Researcher: The target is the bacterial ribosome maturation factor RimM: MRCIPVGKVVAEHGLKGEVRFKYYNEVSEEFLKYTSLYAERDGRRTELRPAGIRFQKGFFYIKFEGLDRPEMVSFLMNQELCVREEDLPLPDSDEYYDYQLIGLDVINLRGEKIGKVEQILHTGANDVMVVTGIREIFVPMVDGYVSKIDLGSSCIMVDEDALLV

The starting minibinder is: MSFFLRMALRMSKLEDFNEVIQFVRELMRLFGYPLTEEDVREIIKKYKATTPEELLEAILEEFGIRFSHLVRRTRRR

Predicted starting complex, target first:
């Protein structure tokens, strides 16, 4: 039961227990569909049930059931909130969540290990893997550079010779 | 911000600013934005970038490049 961070509480708001929340993904109706959010602290997972969500100026404002005053939400300040992995929408067939790719082994066409996916850059044109370990390289998520993504084997094969260091 | 710092350091080791411009062009080609030298110089002027770190920030802002967050989606093309 893996819990995936989806945003961070950045401030208390008002007198009735609202929090200001920065969502990590692009703003969409997708966030409004979650019926449970979780805060994890010291190995404990606290379920938080939104009773009201509104969006204004780049932030969600969330009221949680049973948390009716600012002092009741103070433990959430600067906390990430997460959803269960099974509650995430399924990606399209040629699409992956960043968390599925980060940490995968990356090998070249000769089977030599290059490193692991450290980060993804979202450029608006190509999405680009930042691979680190033995070497640091940038791999555009394009068929000419990415030969195979095998989540079952936790590896990605890339055409390293097509890249510039 | 490990990526940002490492990239800024690589750019700062180049001998002159013309080499920084060519490095940015090559990086942006991989990102899917083939830029000319003039394109980069116009970005430098627009953001008044005088250091490699400032140029990197300008590039990120100009093209809306965002770092990974676990729930963002990556599309293979």
């Amino acid at each position: 039961m893996r819990c995936i961070p989806v945003g961070k509480v950045v401030a208390e708001h008002g007198l009735k227990g609202e929090v200001r929340f920065k969502y990590y993904n692009e703003v969409s109706e997708e966030f409004l569909k979650y019926t449970s959010l979780y805060a994890e602290r010291d190995g404990r997972r606290t379920e938080l049930r939104p009773a009201g969500i509104r969006f204004q100026k780049g932030f969600f404002y969330i009221k949680f059931e049973g948390l009716d005053r600012p002092e009741m939400v103070s433990f959430l300040m600067n906390q990430e909130l997460c959803v269960r992995e099974e509650d995430l929408p399924l990606p399209d067939s040629d699409e992956y969540y960043d968390y599925q790719l980060i940490g995968l082994d990356v090998i070249n066409l000769r089977g030599e290990k290059i490193g692991k996916v450290e980060q993804i850059l979202h450029t608006g044109a190509n999405d680009v893997m930042v691979v680190t370990g033995i070497r640091e390289i940038f791999v555009p998520m394009v068929d000419g550079y990415v030969s195979k993504i095998d989540l079952g084997s936790s590896c990605i094969m890339v055409d390293e010779d097509a890249l510039l260091v | 911000m490990s990526f940002f710092l490492r990239m800024a350091l690589r750019m700062s080791k180049l001998e002159d600013f013309n080499e920084v411009i060519q490095f940015v062009r090559e990086l942006m080609r991989l990102f899917g934005y083939p830029l000319t030298e003039e394109d980069v110089r116009e970005i430098i002027k627009k953001y008044k970038a005088t250091t490699p770190e400032e140029l990197l920030e300008a590039i990120l802002e100009e093209f809306g490049i965002r770092f990974s967050h676990l729930v963002r989606r990556t599309r293979r093309r």

Modeller: All structures and binding outcomes here are computed, not measured.

Researcher: What do binder changes S12R and R72S do?

Modeller: They give a predicted gain and become the running best. Position 12, in helix 1, makes no lasting contact either way. In the binder's tail, S72 keeps the backbone bond to target D98 but loses arginine's hydrogen bond to target Y24. These contacts don't explain the gain.

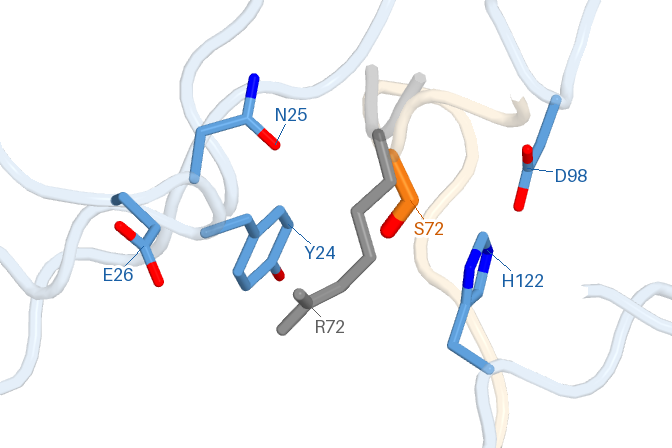
Binder R72S near target Y24, D98 and H122, with the old side chain gray, the new orange and target residues blue. Each close-up shows one of several predicted models, with close polar atoms joined by dashes; a bond that most other predictions lack is treated as absent in the text.

Researcher: What about adding F63Y and H69F?

Modeller: The predicted effect is negative. Position 63, in helix 4, still only grazes target T123, and the ring at tail position 69 still rests against target Y24, leaving the cause unclear.

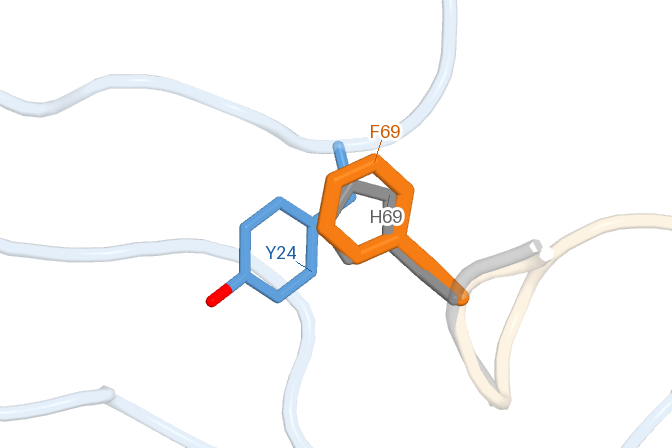
Binder H69F beside target Y24.

Researcher: And R6Q with F63W?

Modeller: A large predicted loss. The complex cannot be placed reliably, so the new contacts are unknown. Neutral glutamine cannot replace R6's salt bridges from helix 1 to target E118 and E136, though the bulky tryptophan may also matter.

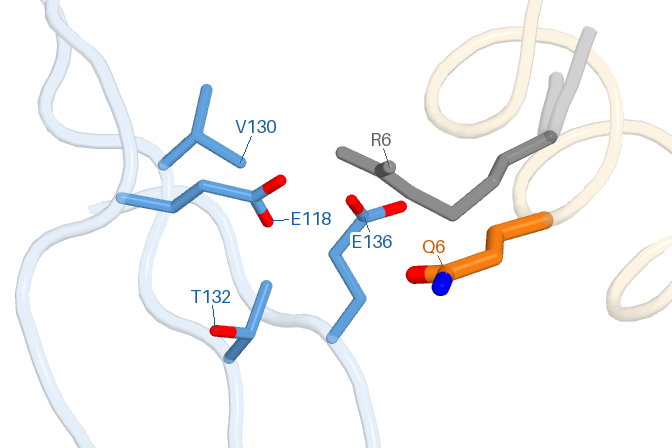
Binder R6Q near target E118 and E136.

Researcher: How do F3V and L70P fare?

Modeller: The calculation favors them, and both carry forward. In helix 1, the smaller V3 meets target Q119 and V130 instead of L121 and F138. In the tail, P70 lies against target P5, keeping the backbone bond to target Y99 but not D98. Proline may usefully stiffen the tail, but neither change is tested alone.

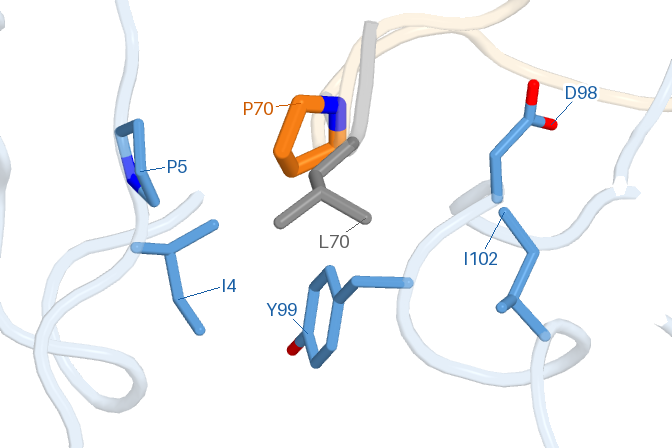
Binder L70P near target P5, D98 and Y99.

Researcher: What about the loop changes G32K and R66F?

Modeller: They are strongly disfavored, with no dependable model of the complex. Previously, binder G32 brushes target A125 and N126, while R66 pairs its backbone with target H122. Glycine may permit a turn that lysine strains, or arginine's charge may be missed.

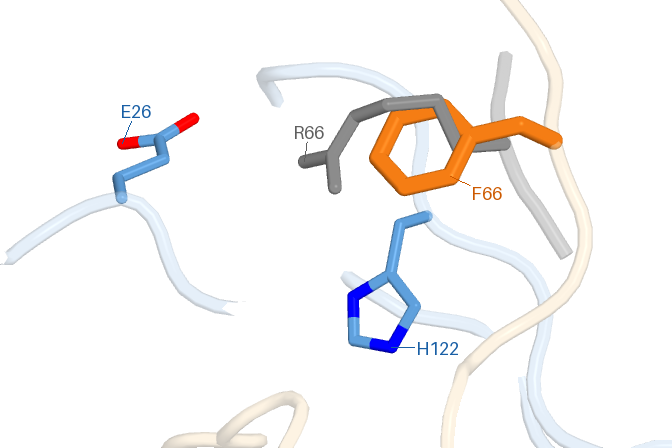
Binder R66F near target E26 and H122.

Researcher: And L30T with P70M?

Modeller: The predicted effect is strongly negative. In helix 2, T30 keeps target N126 and P140 as partners and trades V165 for F138. M70 leans on target Y99 instead of P5. Polar threonine may suit its greasy patch poorly, and the tail loses proline's rigidity.

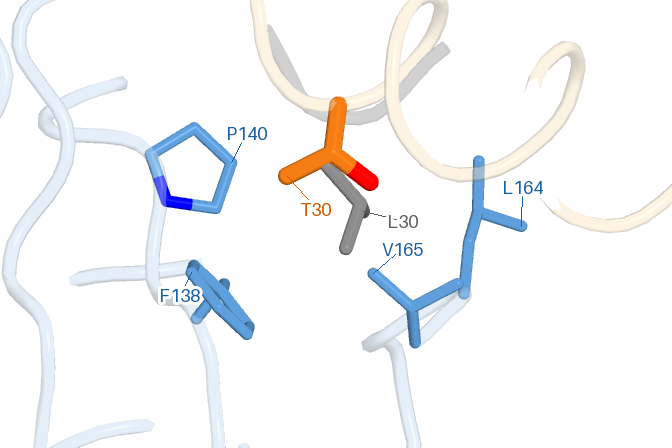
Binder L30T near target F138, P140 and V165.

Researcher: What happens with G32A and R66M?

Modeller: Another large predicted loss. Both positions keep their contacts, but neighboring binder F31 loses its backbone pairing with target N126. That fits a need for glycine in this turn, although both designs replacing G32 also remove R66.

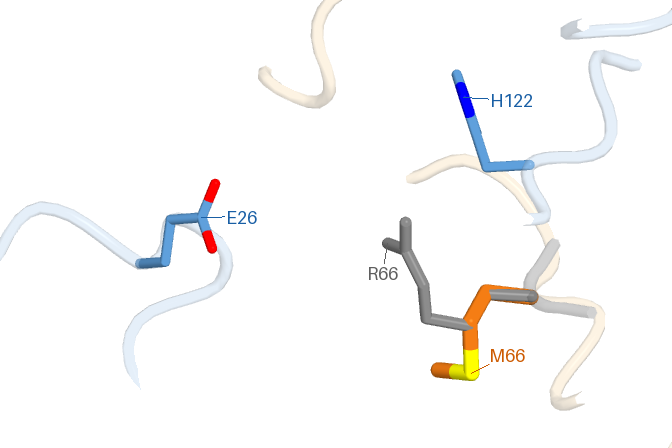
Binder R66M near target E26 and H122.

Researcher: How about L27F, T50R, H69S and S72R?

Modeller: Together they are predicted to be beneficial, and all join the running best. In helix 2, F27 meets target L121 instead of F138, while loop position 50 makes no lasting contact. S69 adds hydrogen bonds to target Y24 and D98. Restored R72 bonds to target Y24's backbone and forms a salt bridge with E26. This polar network plausibly helps; the starting design's R72 lacks that bridge, so arginine's value may depend on its neighbors.

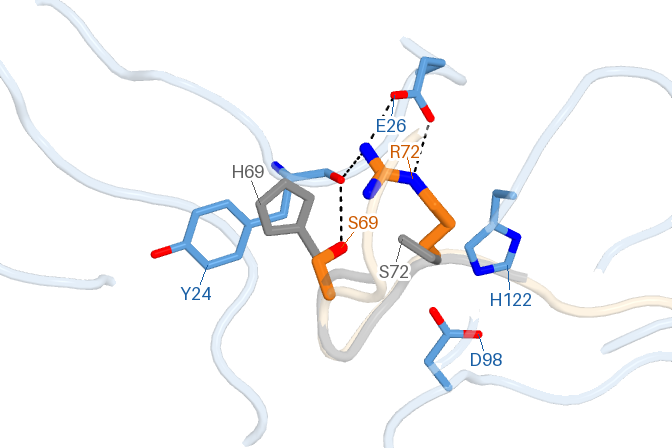
Binder S72R and H69S near target Y24, E26, D98 and H122.

Researcher: And M1I, Y33M, S68F and R72G?

Modeller: The calculation strongly disfavors them. I1 has no lasting contact, loop residue M33 retains target T123 and A125, and tail residue F68 reaches target Y99 and I102 but loses serine's side-chain bond to Q119. G72 keeps only its backbone bond to target D98. Lost polar contacts and a floppier tail may be responsible.

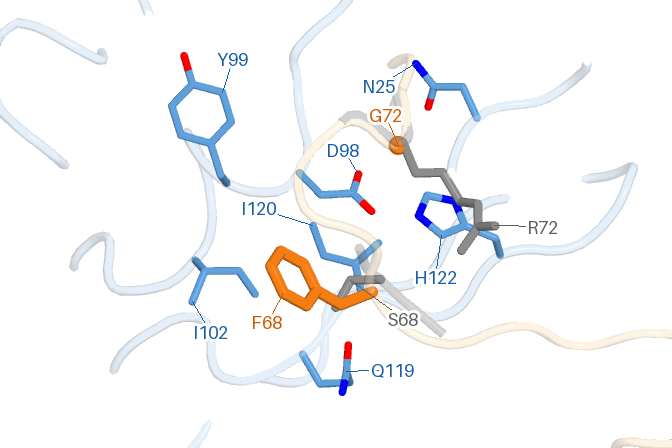
Binder S68F and R72G near target D98, Y99, I102 and Q119.

Researcher: What do the tail changes S69E, V71I, R72S and R75K do?

Modeller: They bring a predicted loss. I71 spreads onto target Y23, but E69 loses serine's hydrogen bonds and S72 loses the bridge to target E26. K75 touches target D94 without arginine's bridges to D92 and E95. Weaker charge pairing with this acidic surface is a likely explanation.

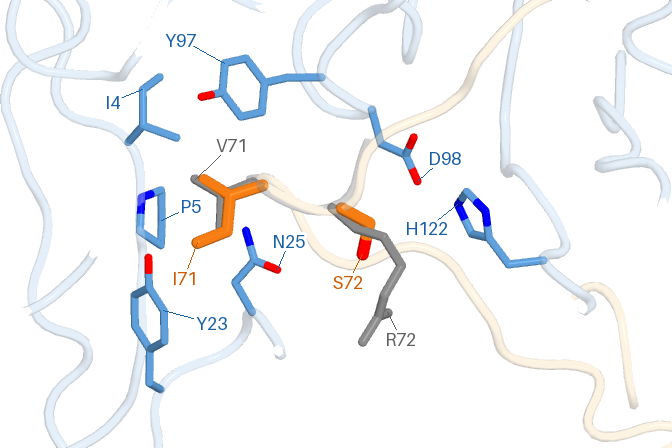
Binder V71I and R72S near target Y23, N25, Y97 and D98.

Researcher: What about L30M, F67M, R73E and R76Y?

Modeller: They are predicted to be highly deleterious. M30 loses target V128 and M67 loses target L121. In the tail's short strand, E73 gives up bridges to target E30 and E95, putting negative charge beside E95. Just beyond, Y76 gains hydrophobic contacts but forfeits the bridge to target D143. The charge reversal looks costly, though its share is unknown.

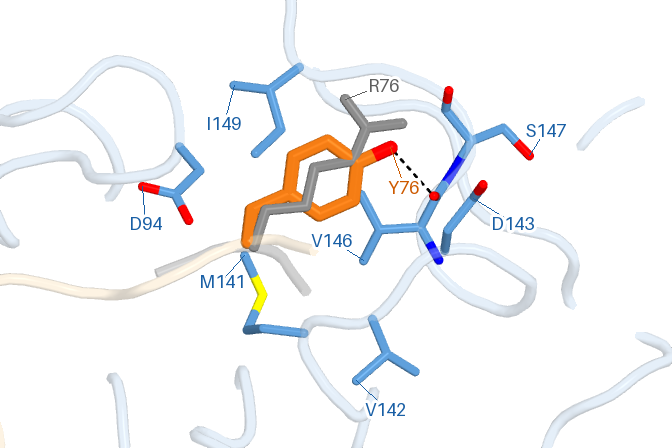
Binder R76Y near target V142, D143, V146 and I149.

Researcher: And R10K with L14M?

Modeller: The pair is predicted to be neutral, so the running best stands. K10, in helix 1, loses the bridge to target E136, suggesting that it is dispensable. Loop position 14 has no lasting contact with either side chain.

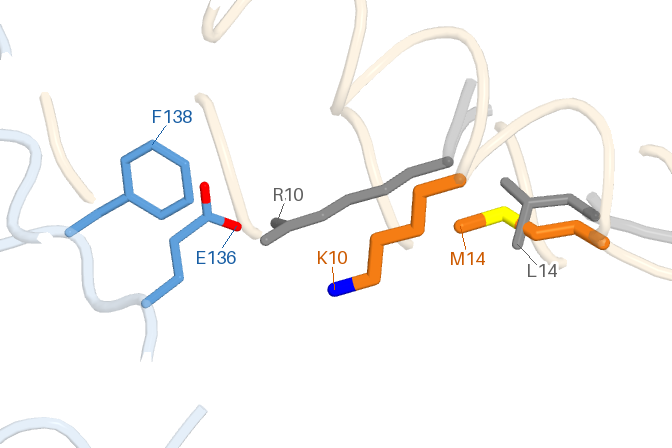
Binder R10K and L14M with target E136 and F138.

Researcher: What about R10K with E15G?

Modeller: The predicted effect is negligible, and neither is kept. Here lysine retains the bridge to target E136, and loop position 15 stays disengaged. With or without that bridge, the outcome is similar.

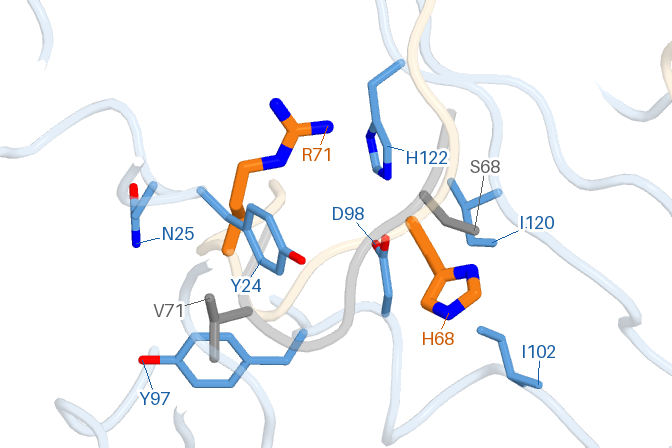
Binder R10K near target E136 and F138.

Researcher: How do F67L, S68H, V71R and R77V fare? In the order of designs, this set comes between the two R10K pairs.

Modeller: They give a large predicted loss. L67, H68 and V77 only skim the target, with the tail's tip losing its backbone bonds to target M141 and D143. R71 leaves target V6, Y24 and Y97, a patch that probably suits a compact hydrophobic residue better. The tail appears to loosen at several points.

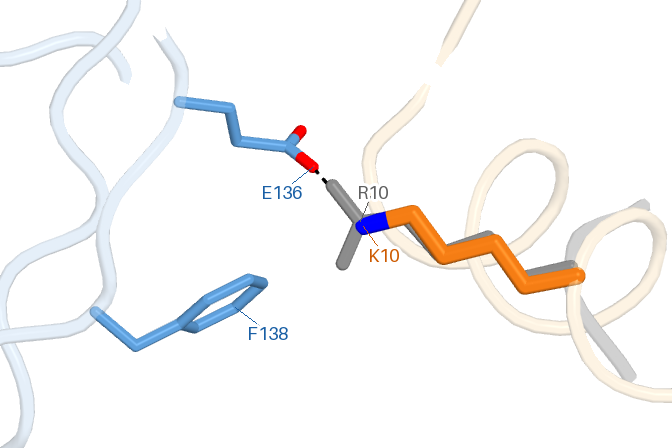
Binder R10K, from the design with E15G, near target E136 and F138.

Researcher: And S68D with V71S?

Modeller: The predicted effect is strongly negative. D68 loses the hydrogen bonds to target Q119 and sits against acidic D98. S71 bonds to target P5's backbone but leaves the rings of Y24 and Y97. Charge repulsion and lost hydrophobic packing could both contribute.

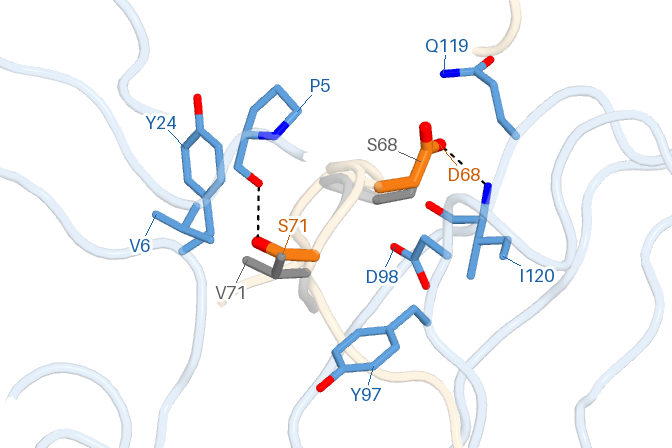
Binder V71S and S68D near target P5, Y24, Y97, D98 and Q119.

Researcher: Which design is best overall?

Modeller: The one carrying F3V, S12R, L27F, T50R, H69S and L70P, a large predicted gain over the start: MSVFLRMALRMRKLEDFNEVIQFVREFMRLFGYPLTEEDVREIIKKYKARTPEELLEAILEEFGIRFSSPVRRTRRR

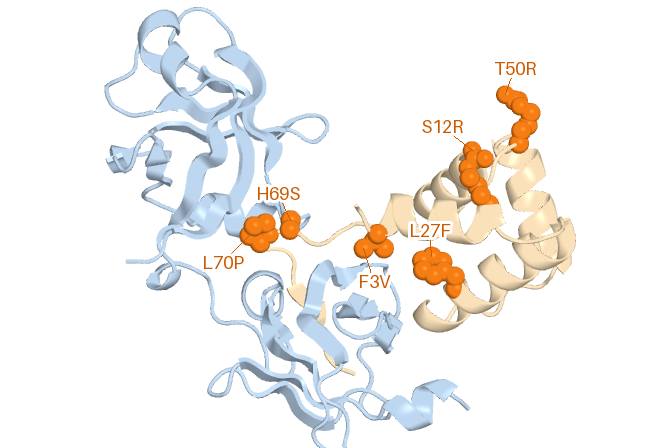
The whole final complex, with the target pale blue, the binder pale orange and side chains differing from the start as orange spheres.

Researcher: What does this target want from a binder?

Modeller: The predictions favor an extended tail, positions 66 to 77, that bonds to the target's backbone and offers arginines at 66, 72, 73, 75 and 76 to its acidic residues. Between them, they favor phenylalanine at 67, small hydrogen-bonding serines at 68 and 69, proline at 70 and valine at 71.

On the helices, hydrophobic binder residues 3, 7, 27, 30 and 31 cover target L121, V128, V130, F138 and P140, while binder R6 pairs with target E118 and E136. Position 10 tolerates lysine.

The calculation disfavors designs that put acids in the tail, put polar residues at 30 or 71, or replace R6 or the G32 and R66 pair. Because the changes come in groups, each single-position preference remains an inference.